# Designing a minibinder against a Chloroflexota ferredoxin

Target, a ferredoxin from Chloroflexota (possibly one domain of it): MQRTTTTQKTLQQCIQECHECHASCLQTLQYCIQQGGKHVELDHIRLMQDCSQMCQMCEDFMLRQSPLYAALCTLCAQICLRCAESCEKVDPNDAQMKACAEHCHRCAQTCQQMSQGRA

Starting design, a 90-residue minibinder: SKKKLSLDEAEDLIEKLPPDSDNRAHLRIFARQFSSLIAQLRRQAEQADSEEQRQQQQQQMEDLLQLAAEIARLFVEEEQEFQRRLQEKR

Computed backbone of the complex, before any changes:
Amino acid sequence: MQRTTTTQKTLQQCIQECHECHASCLQTLQYCIQQGGKHVELDHIRLMQDCSQMCQMCEDFMLRQSPLYAALCTLCAQICLRCAESCEKVDPNDAQMKACAEHCHRCAQTCQQMSQGRA
Amino acid sequence: SKKKLSLDEAEDLIEKLPPDSDNRAHLRIFARQFSSLIAQLRRQAEQADSEEQRQQQQQQMEDLLQLAAEIARLFVEEEQEFQRRLQEKR
């Protein structure tokens, strides 16, 4: 019932979203390699790799309660937004790309909330 | 705090971290990803359709440069605190 429990809930949610976004980005990266063409444009592939790696690092720092996690989440949110936009640009009607974009959007939202926490 | 550090100062801080420390490795990964993001934002600003959009993207880029400097400083501070605690344990 207190605001402190809301903060703890948000942290656990962000950890889970980073975990899922990391996995989704890796699965979608493999899917993009199989599709070829616009799915393997260099900027898109780079964003997928960067988003996956940043999400993994943020999850690690949050689980360890590192005082650095809030600052890292600020960057993670930006990378996730760029990755989601890239997935939508490649093919907004493709179910796999759409699912990955949704994961990236949710992760960005929770990371943005955590960026306002402990610095 | 309102103190700001440039990326050049952040790179100088990386050089002061022990070469085998986890914080130095993480800061290098962070710097690489941050540089990629800044390059993408710069390309988007060059393609902006309006002055308002261009100013917004420029402000976003400036905010991220400040964030990068703050993160680099925090990595160094965390490493220095870790090293201090190890010395006190002796």

The site is almost entirely helical. Its hydrophobic part includes target M54, M57, F61, L68, A71, L72, L75 and I79, while its charged and polar residues include target D43, R46, D50, Q53 and R82. The binder meets this surface with helices 2 and 3.

All structures and binding effects here, however plausible, are computed predictions and have not been measured. Each variant is built on the best design so far and compared with it.

## S36I

Binder S36, on helix 2, hydrogen-bonds to target D50. The S36I variant is predicted to bind far more weakly than the starting design, and the change is dropped. No reliable bound structure emerges. Isoleucine cannot make the hydrogen bond, and its branched side chain may fit poorly beside the carboxylate.

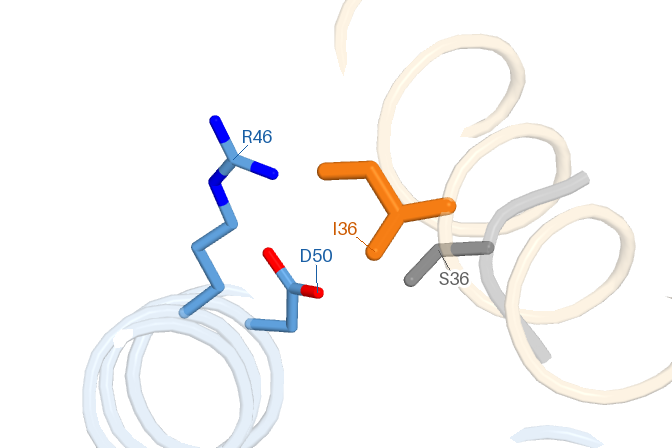
S36I near target R46 and D50, with the old side chain in gray, the new one in orange and target residues in blue. The close-ups each come from a single predicted structure, whose polar contacts are dashed; the text goes by what most predictions agree on, which may be fewer bonds.

## E78V

Binder E78, on helix 3, rests against P67 in a target loop. There is reason to expect that E78V makes binding weaker, so glutamate stays. The variant's placement on the target is uncertain. Valine may be too short to reach the proline, and it is also less favorable in a helix.

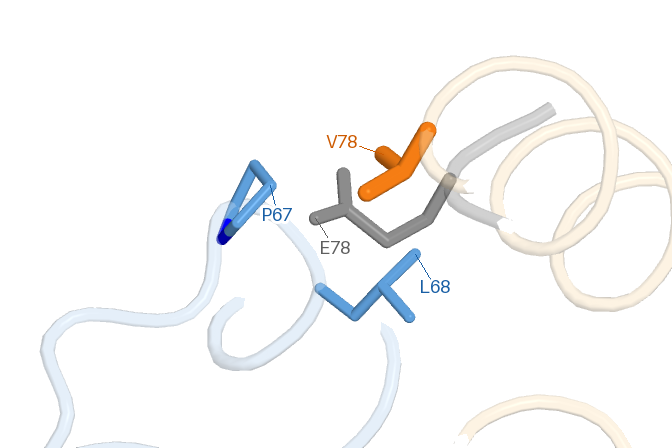
E78V with target P67 and L68.

## F34Y

Binder F34, on helix 2, packs against target L75. If the binder is given F34Y, it is predicted to bind worse, and the change is discarded. There is no trustworthy complex to inspect, but the added hydroxyl may be costly to bury in nonpolar surroundings.

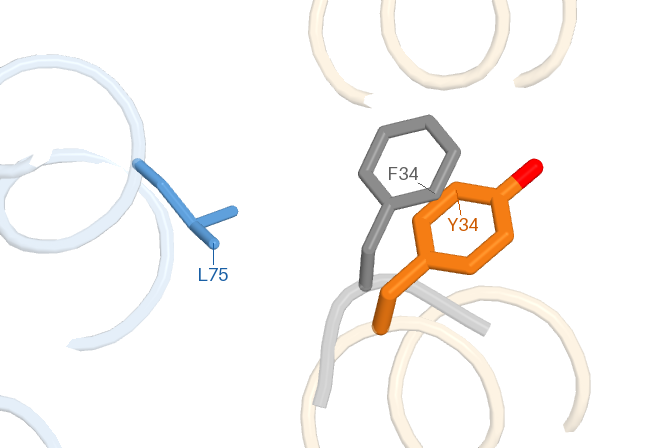
F34Y beside target L75.

## Q60R

Binder Q60, on helix 3, hydrogen-bonds to target R82. Binding under Q60R is predicted to be impaired, so the starting design remains the best so far. How this variant docks is unclear. Replacing a hydrogen-bond acceptor with a positive charge next to an arginine plausibly causes repulsion.

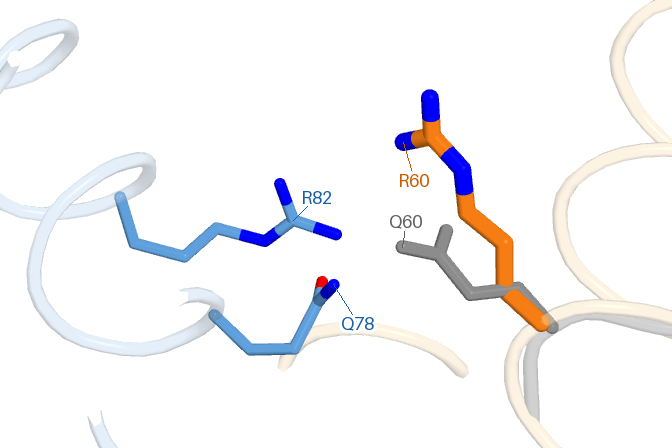
Q60R, laid onto the earlier design's pose, with target Q78 and R82.

## Q33M

Binder Q33, on helix 2, lies against target D50 and M54 and hydrogen-bonds to target Q53 and the D50 backbone. The Q33M variant is predicted to show far stronger binding, and it becomes the best design so far.

M33 packs against target D50, Q53 and M54 and also reaches I79. A flexible, nonpolar chain seems to fill this partly hydrophobic spot better than an amide. Binder R32 now serves the polar groups, with a salt bridge to target D50 and a hydrogen bond to Q53, though it also nears the like-charged target R46. Binder L37 loses its contact with target R82.

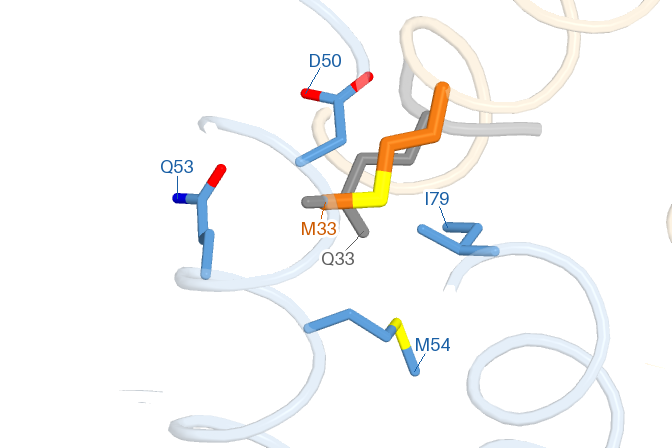
Q33M among target D50, Q53, M54 and I79.

## L67A

Binder L67, on helix 3, packs against target T74 and L75. There is reason to expect that L67A weakens binding, so leucine is retained. Alanine makes no consistent contact with the target, and the lost nonpolar packing is the likely cost.

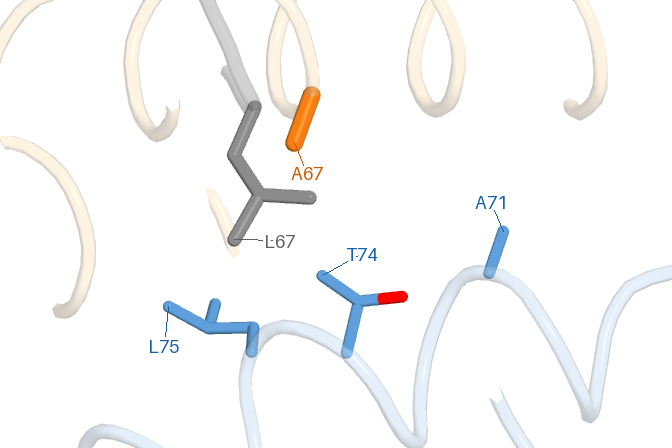
L67A with target A71, T74 and L75.

## I29N

Binder I29, on helix 2, sits against target M57. Given I29N, the binder is expected to bind worse, and the change is set aside. Asparagine only grazes M57, while binder F30 and M33 lose contact with target L72 and I79, respectively. Gains elsewhere, including a hydrogen bond from binder S36 to target D50, apparently cannot offset placing a polar group against methionine.

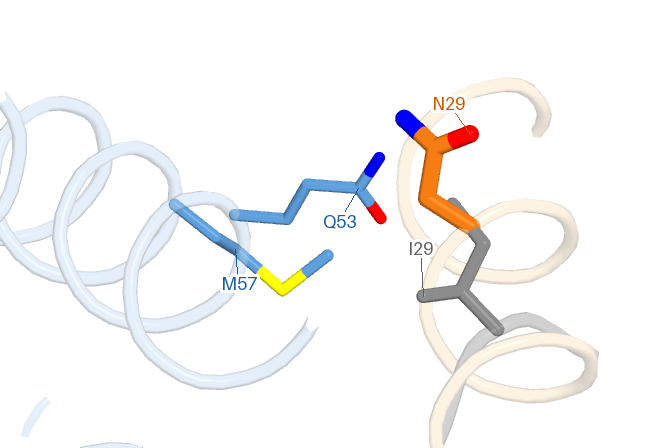
I29N with target Q53 and M57.

## F34L

Binder F34 still contacts target L75. Binding under F34L is predicted to be roughly preserved, and the best design so far is unchanged. Leucine also packs against L75, although binder Q40 and I71 lose contact with target L47 and A71, respectively. Together with F34Y, this suggests that the position needs a nonpolar side chain but not necessarily a ring.

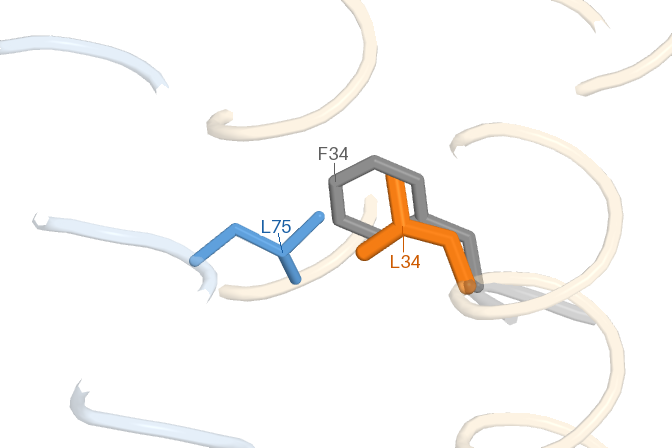
F34L beside target L75.

## R43N

Binder R43, on helix 2, forms a salt bridge with target D43. The R43N variant is predicted to show weaker binding, so arginine stays. Short, neutral asparagine has no lasting target contact, and binder Q40 also comes away from target L47. The salt bridge probably helps secure this end of the interface.

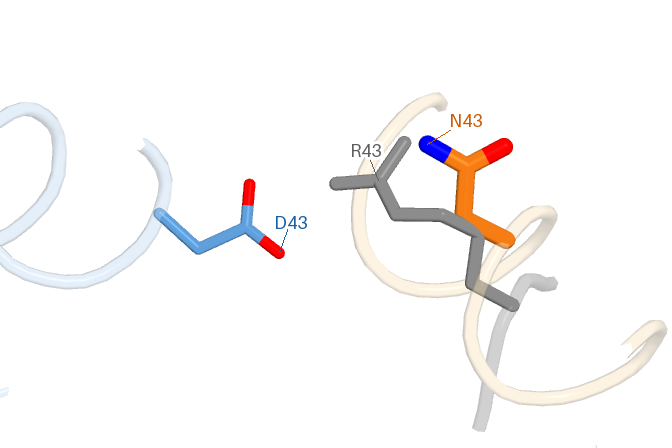
R43N near target D43.

## Q44E

Binder Q44, on helix 2, has no persistent contact with the target. There is reason to expect that Q44E makes binding stronger, and it joins Q33M in the best design so far.

E44 forms a salt bridge with target R82, and binder I71 gains contact with target L72. Glutamate is about the size of glutamine, so its negative charge probably accounts for the gain.

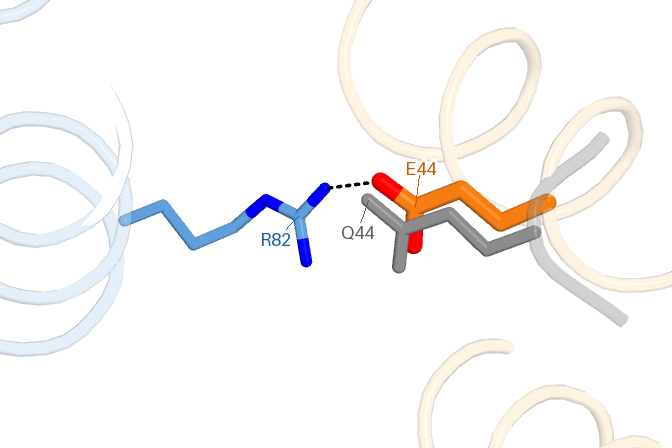
Q44E near target R82.

## L67T

Binder L67 continues to pack against target T74 and L75. If the binder is given L67T, it is predicted to bind worse, and the change is dropped. Threonine touches the same two residues, so the contacts alone do not explain the result. Since alanine also fares worse, leucine's nonpolar bulk may be what matters.

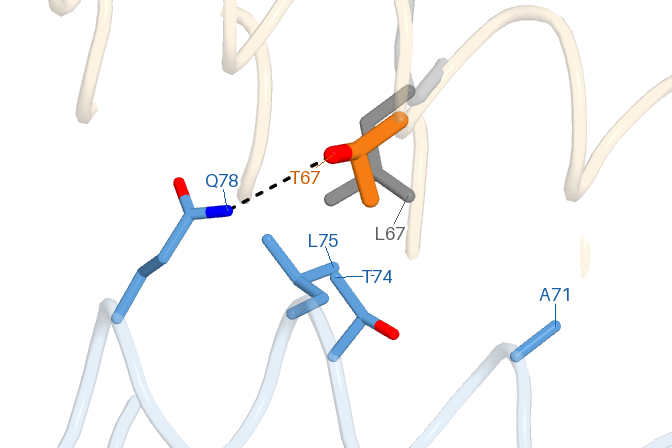
L67T with target A71, T74, L75 and Q78.

## L64M

Binder L64, on helix 3, only brushes target Q78. Binding under L64M is predicted to be impaired, so leucine stays. Methionine lightly touches target L75 and Q78, while binder I71 loses contact with target L72. The change may disturb neighboring packing, but the evidence is thin.

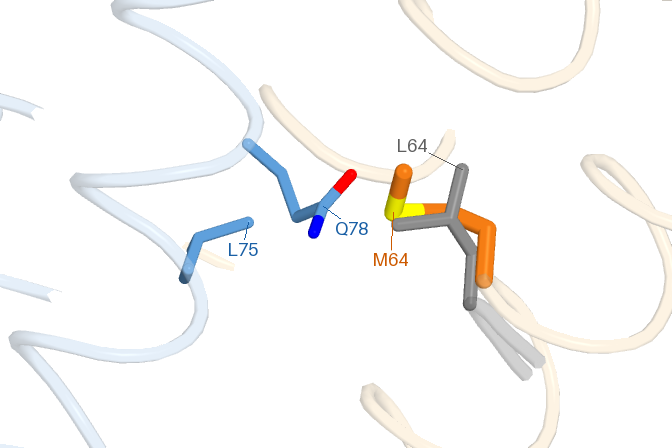
L64M with target L75 and Q78.

## F34L, S36F and Q40M

All three changes are on helix 2. Binder F34 packs against target L75, S36 now only skims target R46 and D50, and Q40 lies against target D43 and L47. This variant is expected to show stronger binding, and all three changes are carried forward.

L34 keeps the contact with target L75, F36 spreads across target D43, R46 and L47, and M40 packs against L47. Binder F30 gains contact with target L75, while binder F75 loses target L72.

Better nonpolar cover around target L47 is a plausible reason, though no single change can be credited. Unlike S36I, S36F comes when the serine no longer hydrogen-bonds to target D50, which may make it easier to replace.

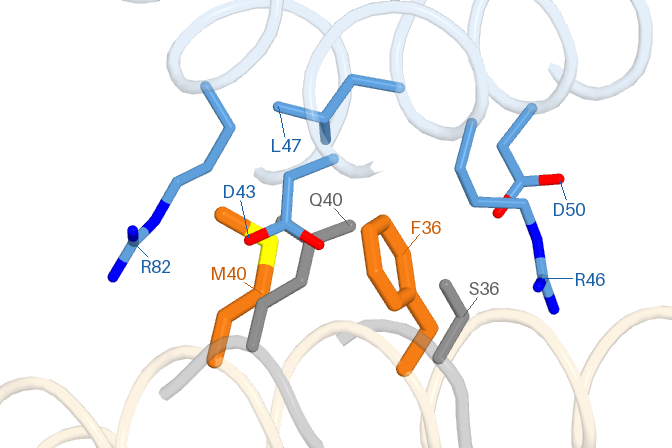
S36F and Q40M with target D43, R46, L47, D50 and R82.

## K16Q

Binder K16, on helix 1, makes no regular contact with the target. There is reason to expect that K16Q leaves binding about the same, and it is not adopted. Glutamine makes no such contact either, consistent with a position outside the interface.

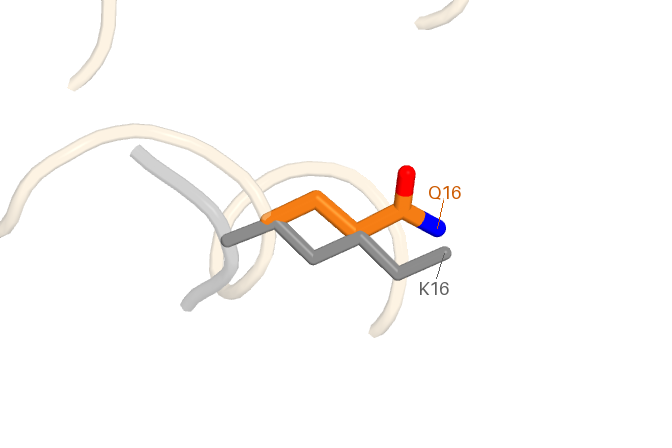
K16Q, with no target residue close enough to be drawn.

## E70F

Binder E70, on helix 3, makes only glancing contact with target A71. Given E70F, the binder is predicted to bind far worse, so glutamate stays. The ring packs against target A71, but binder I71 loses target L72. Crowding or the loss of a useful charge could be responsible, though the contacts hardly explain so large a drop.

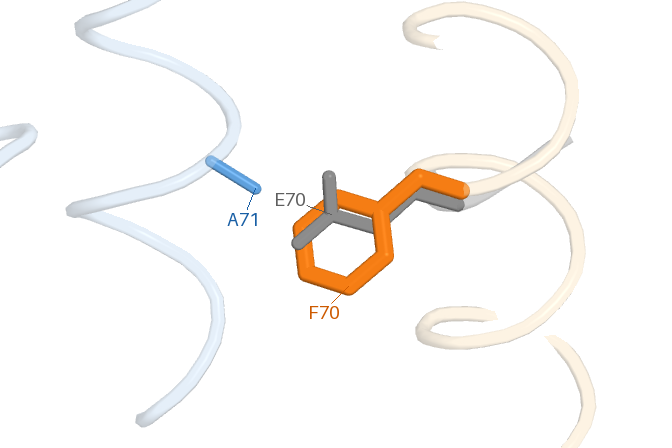
E70F beside target A71.

## M33E, L41M and E44L

On helix 2, binder M33 packs against target D50, Q53, M54 and I79, L41 lightly touches target R82, and E44 forms a salt bridge with R82. Binding under these three changes is predicted to be severely impaired, and none is kept.

The variant yields no dependable bound structure. M33E would put a negative charge beside target D50 and hydrophobic residues, and E44L removes the salt bridge. Both are plausible causes, but their effects cannot be separated from each other or from L41M.

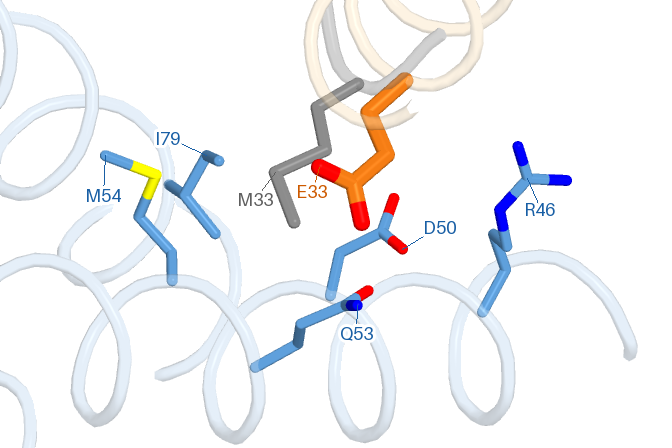
M33E, laid onto the earlier design's pose, with target R46, D50, Q53, M54 and I79.

## R32H

Binder R32, on helix 2, forms a salt bridge with target D50 and a hydrogen bond with Q53, while sitting close to the positive target R46. The R32H variant is expected to bind on par with the best design so far, which keeps its arginine.

H32 trades these contacts for a hydrogen bond through its backbone to target R46. Relief from repulsion may roughly balance the lost interactions.

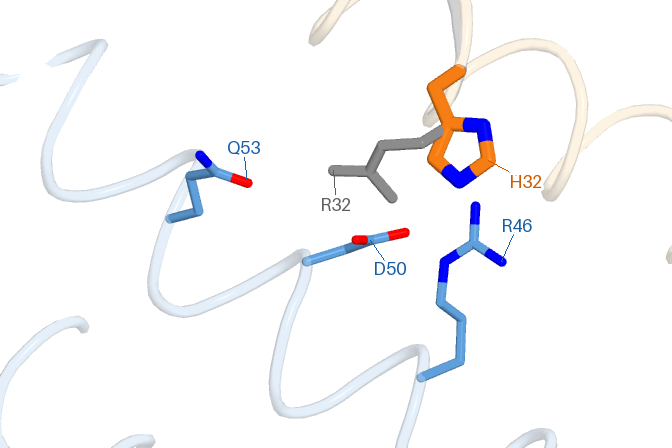
R32H with target R46, D50 and Q53.

## F30A

Binder F30, on helix 2, packs against target M54, M57, L72 and L75. There is reason to expect that F30A makes binding stronger, and the change is kept.

Alanine only grazes target M54, L72 and L75, but the surrounding contacts shift. Binder D22 gains a salt bridge with target R64, binder I29 reaches target Q53, and binder F75 regains target L72. Meanwhile, binder I71 loses target L72 and L75, and binder L74 loses target L68. Removing the ring may let the helices settle more comfortably onto the target.

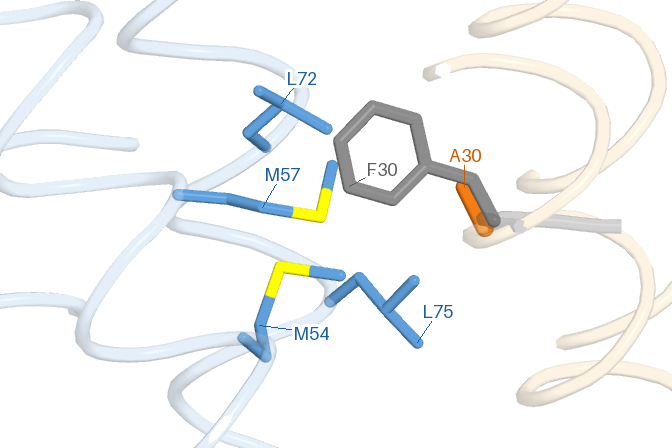
F30A with target M54, M57, L72 and L75.

## The final design

The best design overall carries F30A, Q33M, F34L, S36F, Q40M and Q44E. It is predicted to bind far better than the starting design, and its interface is modelled with confidence.

Final sequence: SKKKLSLDEAEDLIEKLPPDSDNRAHLRIAARMLSFLIAMLRREAEQADSEEQRQQQQQQMEDLLQLAAEIARLFVEEEQEFQRRLQEKR

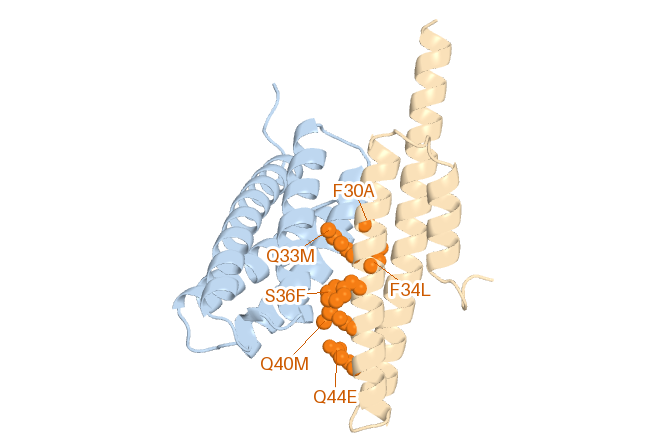
The final complex, with the target in pale blue, the binder in pale orange and side chains that differ from the start as orange spheres.

## What the target wants from a binder

The predictions favor nonpolar side chains across the middle of the site: binder I29 on target M57, M33 reaching target M54 and I79, leucine or phenylalanine at 34 on target L75, and L67 on target T74 and L75. At binder position 30, alanine is favored over phenylalanine despite touching less. Binder F36 and M40 cover target L47, with support only as part of a combined change. Binder H26, I71 and F75 add packing but are untested.

Around this core, the predictions favor complementary charges, with binder R43 facing target D43 and binder E44 facing target R82. Binder D22 also pairs with target R64, though it is never varied. Binder position 32 accepts arginine or histidine, and binder E78 is preferred to valine against target P67.

They disfavor a positive charge at binder position 60 near target R82, asparagine at binder 29 or 43, tyrosine at 34, smaller residues at 67, methionine at 64 and phenylalanine at 70. Isoleucine at binder 36 fares poorly where it replaces a hydrogen-bonded serine. Overall, a side chain's fit and charge appear to matter more than how much of the target it touches.